Designing a nanobody against a mannose-6-phosphate receptor domain

A phenylalanine offers its ring to the binder at this site, among tyrosines and acidic side chains. It belongs to the target, an MRH domain of the human cation-independent mannose-6-phosphate receptor. All structures and effects on binding described here are computed, not measured.

Target sequence: ENCTVFDSQAGFSFDLSPLTKKNGAYKVETKKYDFYINVCGPVSVSPCQPDSGACQVAKSDEKTWNLGLSNAKLSYYDGMIQLNYRGGTPYNNERHTPRATLITFLCDRDAGVGFPEYQEEDNSTYNFRWYTSYACPE

Starting nanobody: EVQLVESGGGLVQPGRSLTLSCAASGFEIDDYTMGWYRQAPGKQRELVAAITESGTYLADSVKGRFTISRDNAKNSIYLQMNSLRPEDTALYYCAARFKGTYQYYWGQGTQVTVSS

Predicted structure:
Amino acid sequence: ENCTVFDSQAGFSFDLSPLTKKNGAYKVETKKYDFYINVCGPVSVSPCQPDSGACQVAKSDEKTWNLGLSNAKLSYYDGMIQLNYRGGTPYNNERHTPRATLITFLCDRDAGVGFPEYQEEDNSTYNFRWYTSYACPE
Amino acid sequence: EVQLVESGGGLVQPGRSLTLSCAASGFEIDDYTMGWYRQAPGKQRELVAAITESGTYLADSVKGRFTISRDNAKNSIYLQMNSLRPEDTALYYCAARFKGTYQYYWGQGTQVTVSS
């Protein structure tokens, strides 16, 4: 809903609400999986659980994982705007670690809206980079 | 020197197909985020499709109709455009960005016109 964050040191405010899809998601296809991601709102895609901020679907059998709940707010860290969806489908491990998604937004004045670029799954977190003009100060 | 050259545009009727090609020189596309953008008259440039080392992205407006691919041996990317509609009419640009940087390289564009 309110998709903003404030850099208190520089005094800049950032608004990423233009990246929010009110219906649907950004789909990123990889060799084995489709990823569905939204910004400051849930993905609205048939196989994904309600309230997912990000969702993973296996191409082989359409098995689906929630990669973190959409109830997260933007944060500002080390010069970067981040969105961390938490509380996703647990791994089948001893700790039942919940899946999470970290989206790092980077200023690129030529990118327009941009798109999410899948990086890696590391430490139970699915990492994306997103170059966008909306992450630029001004 | 870095260069991107698009080809394959033209005038086609609705419902038909086109394949756009982008040949890169001066760098190897393996380590770049490659993409197709389009700009219709009076509108802002928009991303159509992108391909990285780890995956692809298609804009909602073209999902199910367009496919992006790459051929590292030919140092080229392609956009297969099926079921073309009049609203796909635009100048289509190839773009490249080295992963982890903010610098884009752009081609000159190739015109696609979909008209009955």
């Amino acid at each position: 809903e309110n998709c903003t964050v404030f850099d208190s040191q520089a005094g800049f405010s950032f608004d990423l609400s233009p990246l929010t899809k009110k219906n649907g998601a950004y789909k990123v296809e990889t060799k084995k999986y489709d990823f569905y991601i939204n910004v400051c709102g849930p993905v609205s895609v048939s196989p994904c659980q309600p309230d997912s901020g990000a969702c993973q679907v296996a191409k082989s059998d359409e098995k689906t994982w929630n990669l973190g709940l959409s109830n997260a707010k933007l944060s500002y860290y080390d010069g970067m705007i981040q969105l961390n969806y938490r509380g996703g489908t647990p791994y089948n491990n001893e700790r039942h670690t919940p899946r999470a998604t970290l989206i790092t937004f980077l200023c690129d004045r030529d990118a327009g809206v941009g798109f999410p670029e899948y990086q890696e799954e590391d430490n139970s977190t699915y990492n994306f980079r997103w170059y966008t003009s909306y992450a630029c100060p001004e | 020197e870095v260069q991107l050259v698009e080809s394959g545009g033209g005038l086609v009727q609705p419902g038909r197909s086109l394949t756009l090609s982008c040949a890169a020189s001066g760098f190897e596309i393996d380590d770049y985020t490659m993409g197709w953008y389009r700009q219709a008259p009076g509108k802002q440039r928009e991303l159509v499709a992108a391909i990285t080392e780890s995956g692809t992205y298609l804009a909602d407006s073209v999902k199910g109709r367009f496919t992006i691919s790459r051929d590292n041996a030919k140092n080229s990317i392609y956009l297969q455009m099926n079921s073309l509609r009049p609203e796909d009419t635009a100048l289509y640009y190839c773009a490249a960005r080295f992963k982890g940087t903010y610098q884009y390289y752009w081609g000159q564009g190739t015109q696609v016109t979909v008209s009955s």

Numbering is sequential along each chain, with no antibody scheme. Initially, binder L47, A50, T33 and Y57 surround that phenylalanine, target F115, while binder T33 and R97 make polar contacts with target E117. Substitutions are always made in the best nanobody so far, called the parent.

Problem: What do S54L and T56I do in CDR2?

Solution: Predicted binding is much stronger, and this design becomes the parent. Position 54 trades a hydrogen bond to the backbone of target Y118 for packing against target Y118 and Q119. Position 56 keeps its backbone hydrogen bond with target E29. Leucine's nonpolar surface plausibly helps, though neither substitution is tested alone.

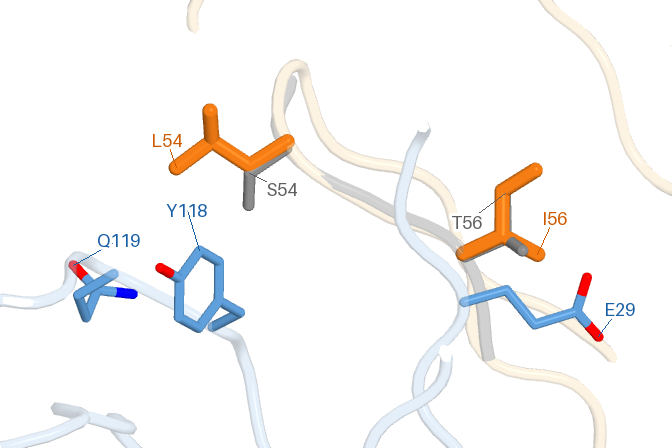
S54L and T56I near target E29, Y118 and Q119, with old side chains gray, new ones orange and target residues blue. Dashes in these pictures mark polar contacts in a single prediction; the description keeps to bonds found in a majority of the models.

Problem: How does T33W in CDR1 fare with T52H in CDR2?

Solution: The pair is computed to be highly unfavorable, so the parent stays. Binder T33 touches target F115 and hydrogen-bonds to target E117, which binder T52 only grazes. Their replacements cannot be placed reliably, so crowding by the rings is only a guess.

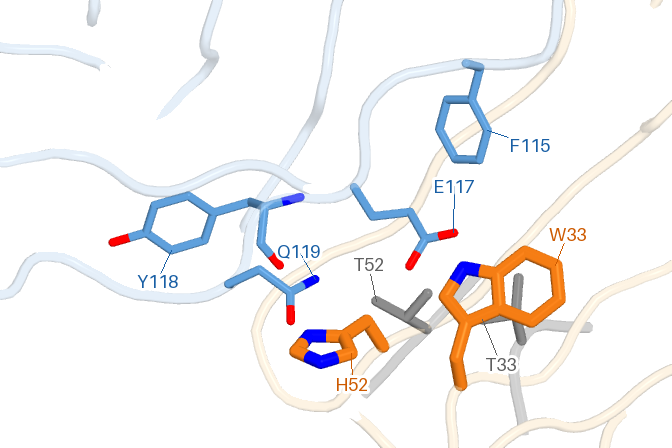
T33W and T52H near target F115 and E117.

Problem: What follows from Y102P in CDR3?

Solution: Predicted binding is slightly improved, and proline is kept. Tyrosine lies against target C107, D108 and Y131, whereas proline just brushes the first two. Reduced contact does not explain the gain; perhaps proline's restricted backbone steadies the loop.

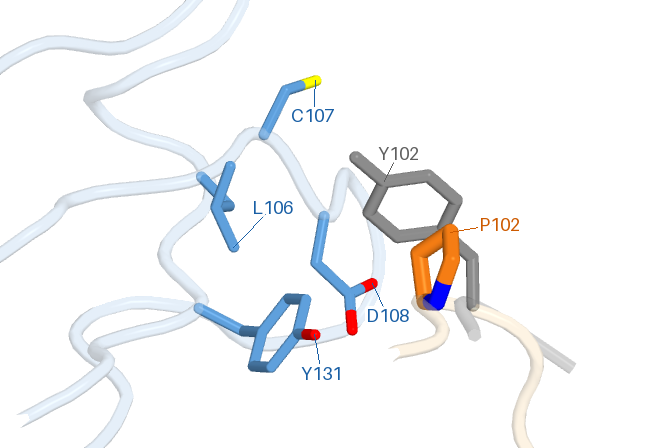
Y102P beside target C107, D108 and Y131.

Problem: What if CDR2 takes I56R and Y57W, and CDR3 takes R97Y?

Solution: Predicted binding is far weaker, and the design is dropped. In the parent, I56 pairs with the backbone of target E29, Y57 contacts target Y26, F115 and P116, and R97 forms a salt bridge with target E117. Tyrosine cannot supply that charge, but without a dependable new structure the cause remains open.

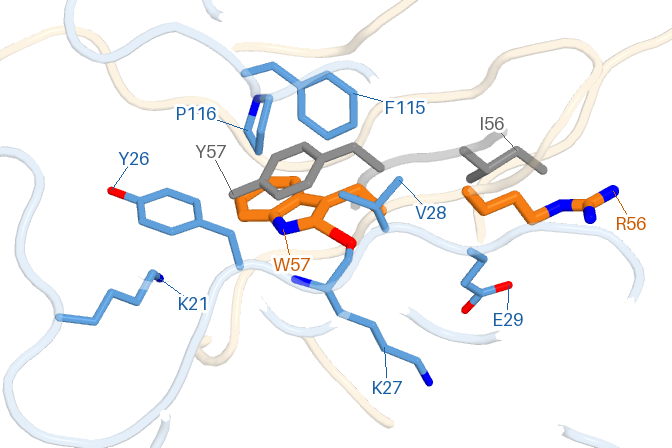
Y57W and I56R near target Y26, E29, F115 and P116.

Problem: How do T33R, A50I and T101V, one in each CDR, combine?

Solution: Predicted binding is sharply reduced, leaving the parent in place. Binder R33 replaces a hydrogen bond to target E117 with a salt bridge, I50 still meets target F115, and V101 loses a backbone hydrogen bond to target Y131. The nanobody shifts, gaining framework contacts with target D108 and D110 but losing its backbone pairing with target E29 and the salt bridge from binder R97. Added bulk may displace it.

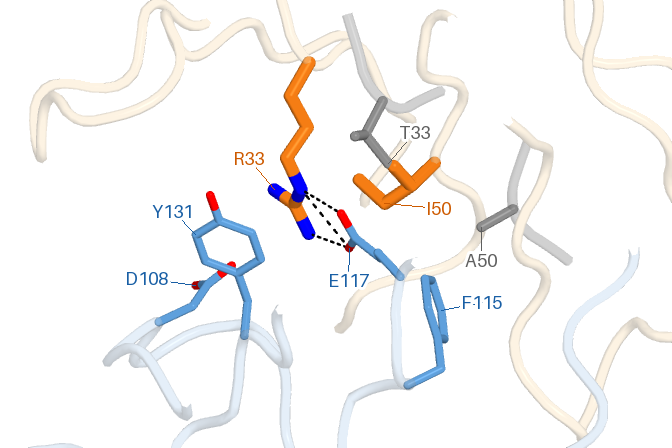
T33R and A50I near target F115, E117 and Y131.

Problem: What happens with G55A, Y57N and L58Y in CDR2?

Solution: The set is computed to be slightly favorable and is carried forward. Binder N57 gives up target Y26, stays against target F115, and uses its amide to hydrogen-bond to the backbone of target P116. Binder Y58 meets target E29 more fully than leucine does, position 55 remains peripheral, and L54 loses target Q119. The gains may narrowly outweigh the losses.

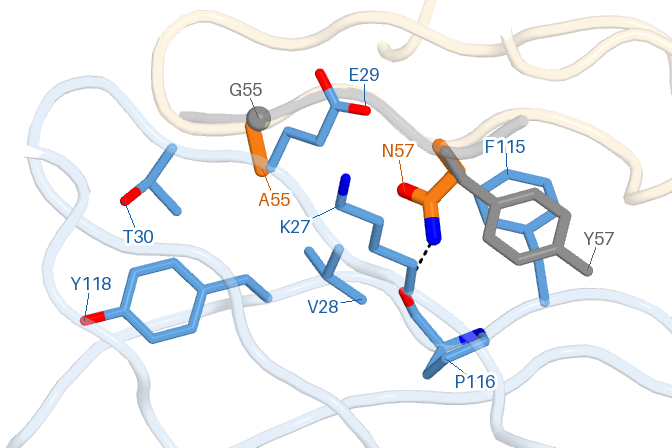
Y57N and G55A near target E29, F115 and P116.

Problem: What comes of I56W in CDR2 with R97M and P102V in CDR3?

Solution: The parent stands, because predicted binding is much weaker. Binder W56 adds contacts along target E29, T30 and K31, and positions 97 and 102 still touch target Y131. However, uncharged M97 loses the salt bridge to target E117, and binder A50, Y58 and T101 also lose contacts. The extra aromatic surface apparently cannot compensate.

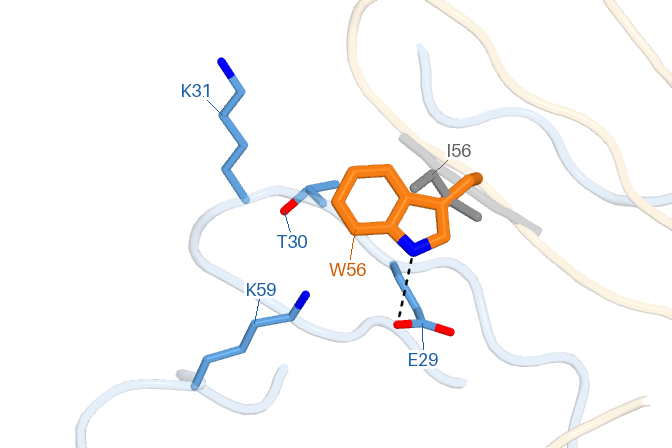
I56W beside target E29, T30 and K31.

Problem: What is the effect of T101S in CDR3?

Solution: Predicted binding is essentially unchanged, and threonine stays. The hydrogen bond to target Y131 persists through the binder's backbone, suggesting that threonine's methyl group matters little.

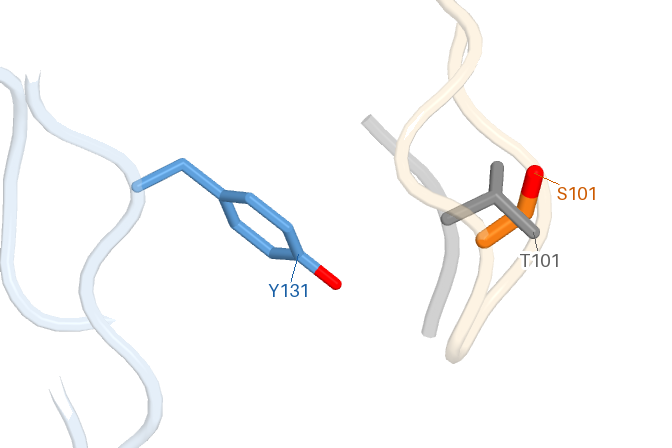
T101S beside target Y131.

Problem: How does Y104K in CDR3 compare?

Solution: Predicted binding is about the same, so the parent is retained. Tyrosine rests on target D108, while lysine forms salt bridges with target D108 and D110. Elsewhere, some contacts appear, but binder Y58 leaves target E29. The cost of stripping water from the charges may cancel their attraction.

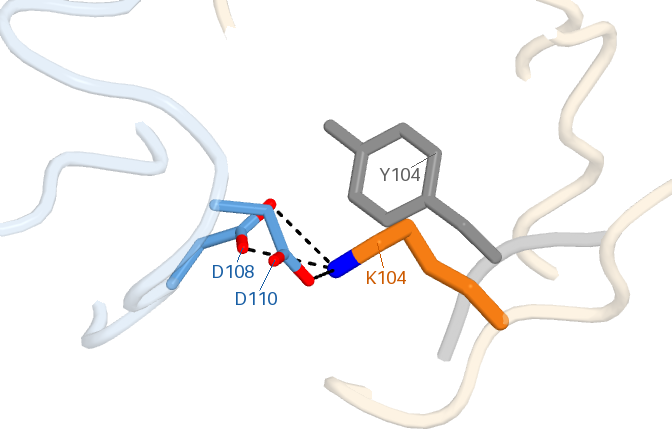
Y104K beside target D108 and D110.

Problem: What if T101S comes with P102T in CDR3?

Solution: Predicted binding is reduced, and neither is kept. Both positions maintain their contacts with target Y131, so these offer no explanation. Since T101S alone is neutral, P102T is the likelier cause, perhaps by loosening the loop.

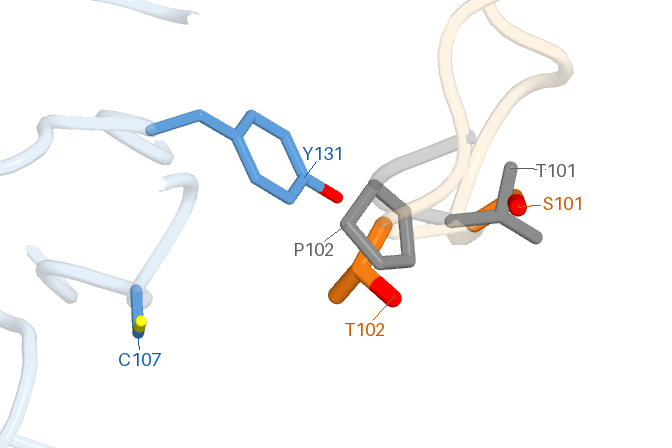
P102T and T101S near target C107 and Y131.

Problem: What do T101R and Y104A do in CDR3?

Solution: Predicted binding is stronger, making this the parent. Binder R101 preserves the backbone bond to target Y131, while the small A104 largely withdraws from target D108. Binder R97 switches its salt bridge from target E117 to D108, and framework residues Q44 and W106 reach target G112 and D110, respectively. Removing the ring may allow this rearrangement, but the credit belongs to the pair.

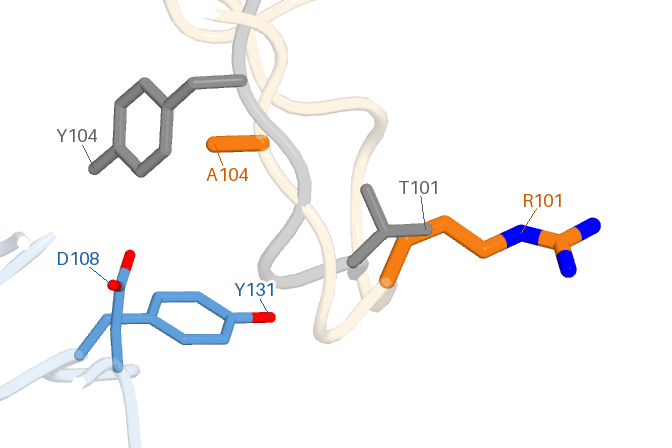
T101R and Y104A near target D108 and Y131.

Problem: How do N57L and Y58H in CDR2 fare with K99D in CDR3?

Solution: Together they are computed to be very unfavorable and are discarded. Binder D99 turns a glancing contact with target R129 into a salt bridge. Yet leucine at 57, though touching target K27, F115 and P116, cannot make asparagine's hydrogen bond. Binder H58 scarcely reaches target E29, and R101 loses its bond to target Y131. These losses probably dominate.

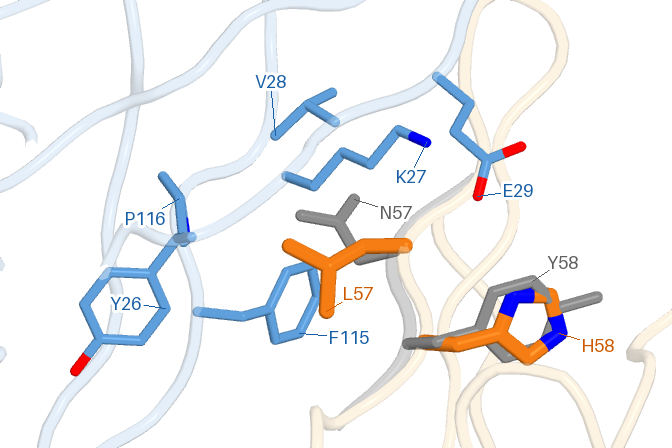
N57L and Y58H near target K27, E29, F115 and P116.

Problem: What does T33H do in CDR1?

Solution: Predicted binding is weaker, so threonine remains. Both residues touch and hydrogen-bond to target E117, leaving the difference unexplained by contacts. The larger ring may fit less comfortably.

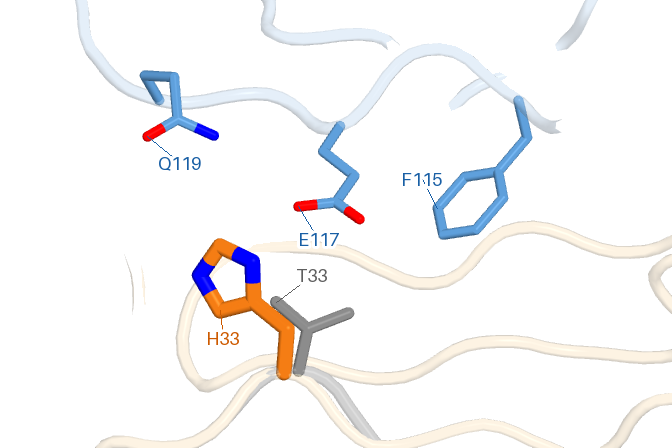
T33H near target F115, E117 and Q119.

Problem: What results from R101S, P102T and A104L in CDR3?

Solution: The combination is computed to be unfavorable, and the parent holds. The backbone bond to target Y131 survives, and positions 102 and 104 still make only light contact. Binder R97 regains target E117, but Q44 and W106 lose their packing against target G112 and D110, suggesting that this loop influences how the framework sits.

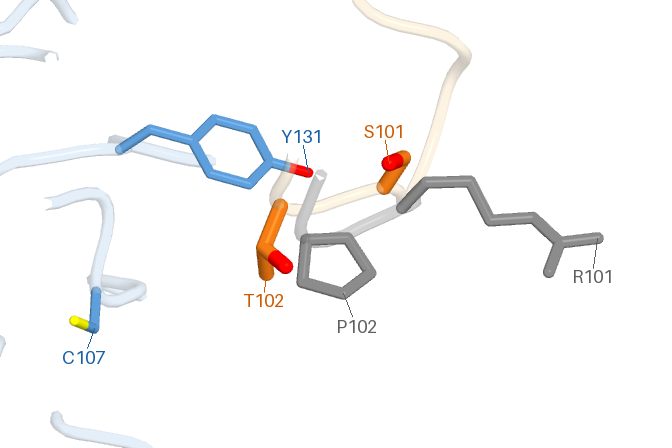
P102T and R101S near target C107 and Y131.

The best design overall carries S54L, G55A, T56I, Y57N, L58Y, T101R, Y102P and Y104A. Its predicted binding is far stronger than the starting nanobody's, and its interface is modelled with confidence.

Final nanobody: EVQLVESGGGLVQPGRSLTLSCAASGFEIDDYTMGWYRQAPGKQRELVAAITELAINYADSVKGRFTISRDNAKNSIYLQMNSLRPEDTALYYCAARFKGRPQAYWGQGTQVTVSS

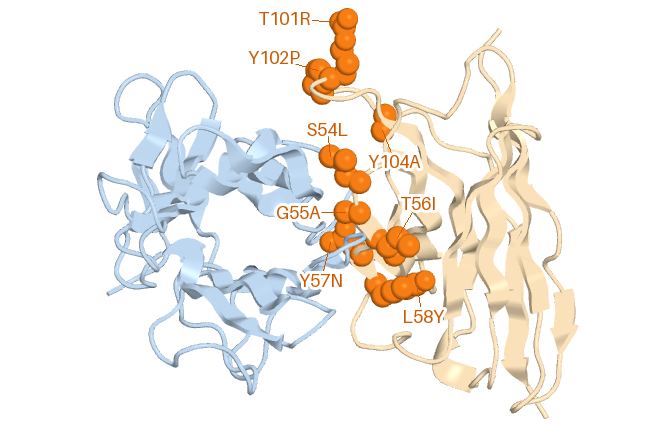
The final complex, with the target pale blue, the binder pale orange and side chains that differ from the start as orange spheres.

The predictions favor a binder that surrounds target F115 with L47, A50 and a hydrogen-bonding N57, sets nonpolar L54 against target Y118, and offers small, polar T33 to target E117. Backbone bonds from binder positions 56 and 101 hold target E29 and Y131, with aromatic Y58 also covering that glutamate. In CDR3, they favor positive R97 near a target carboxylate, proline at 102, and R101 paired with a small A104. They discourage bulk at binder position 33 and, on the evidence of combined substitutions only, removing the charge at 97 or giving up the backbone bonds for new salt bridges.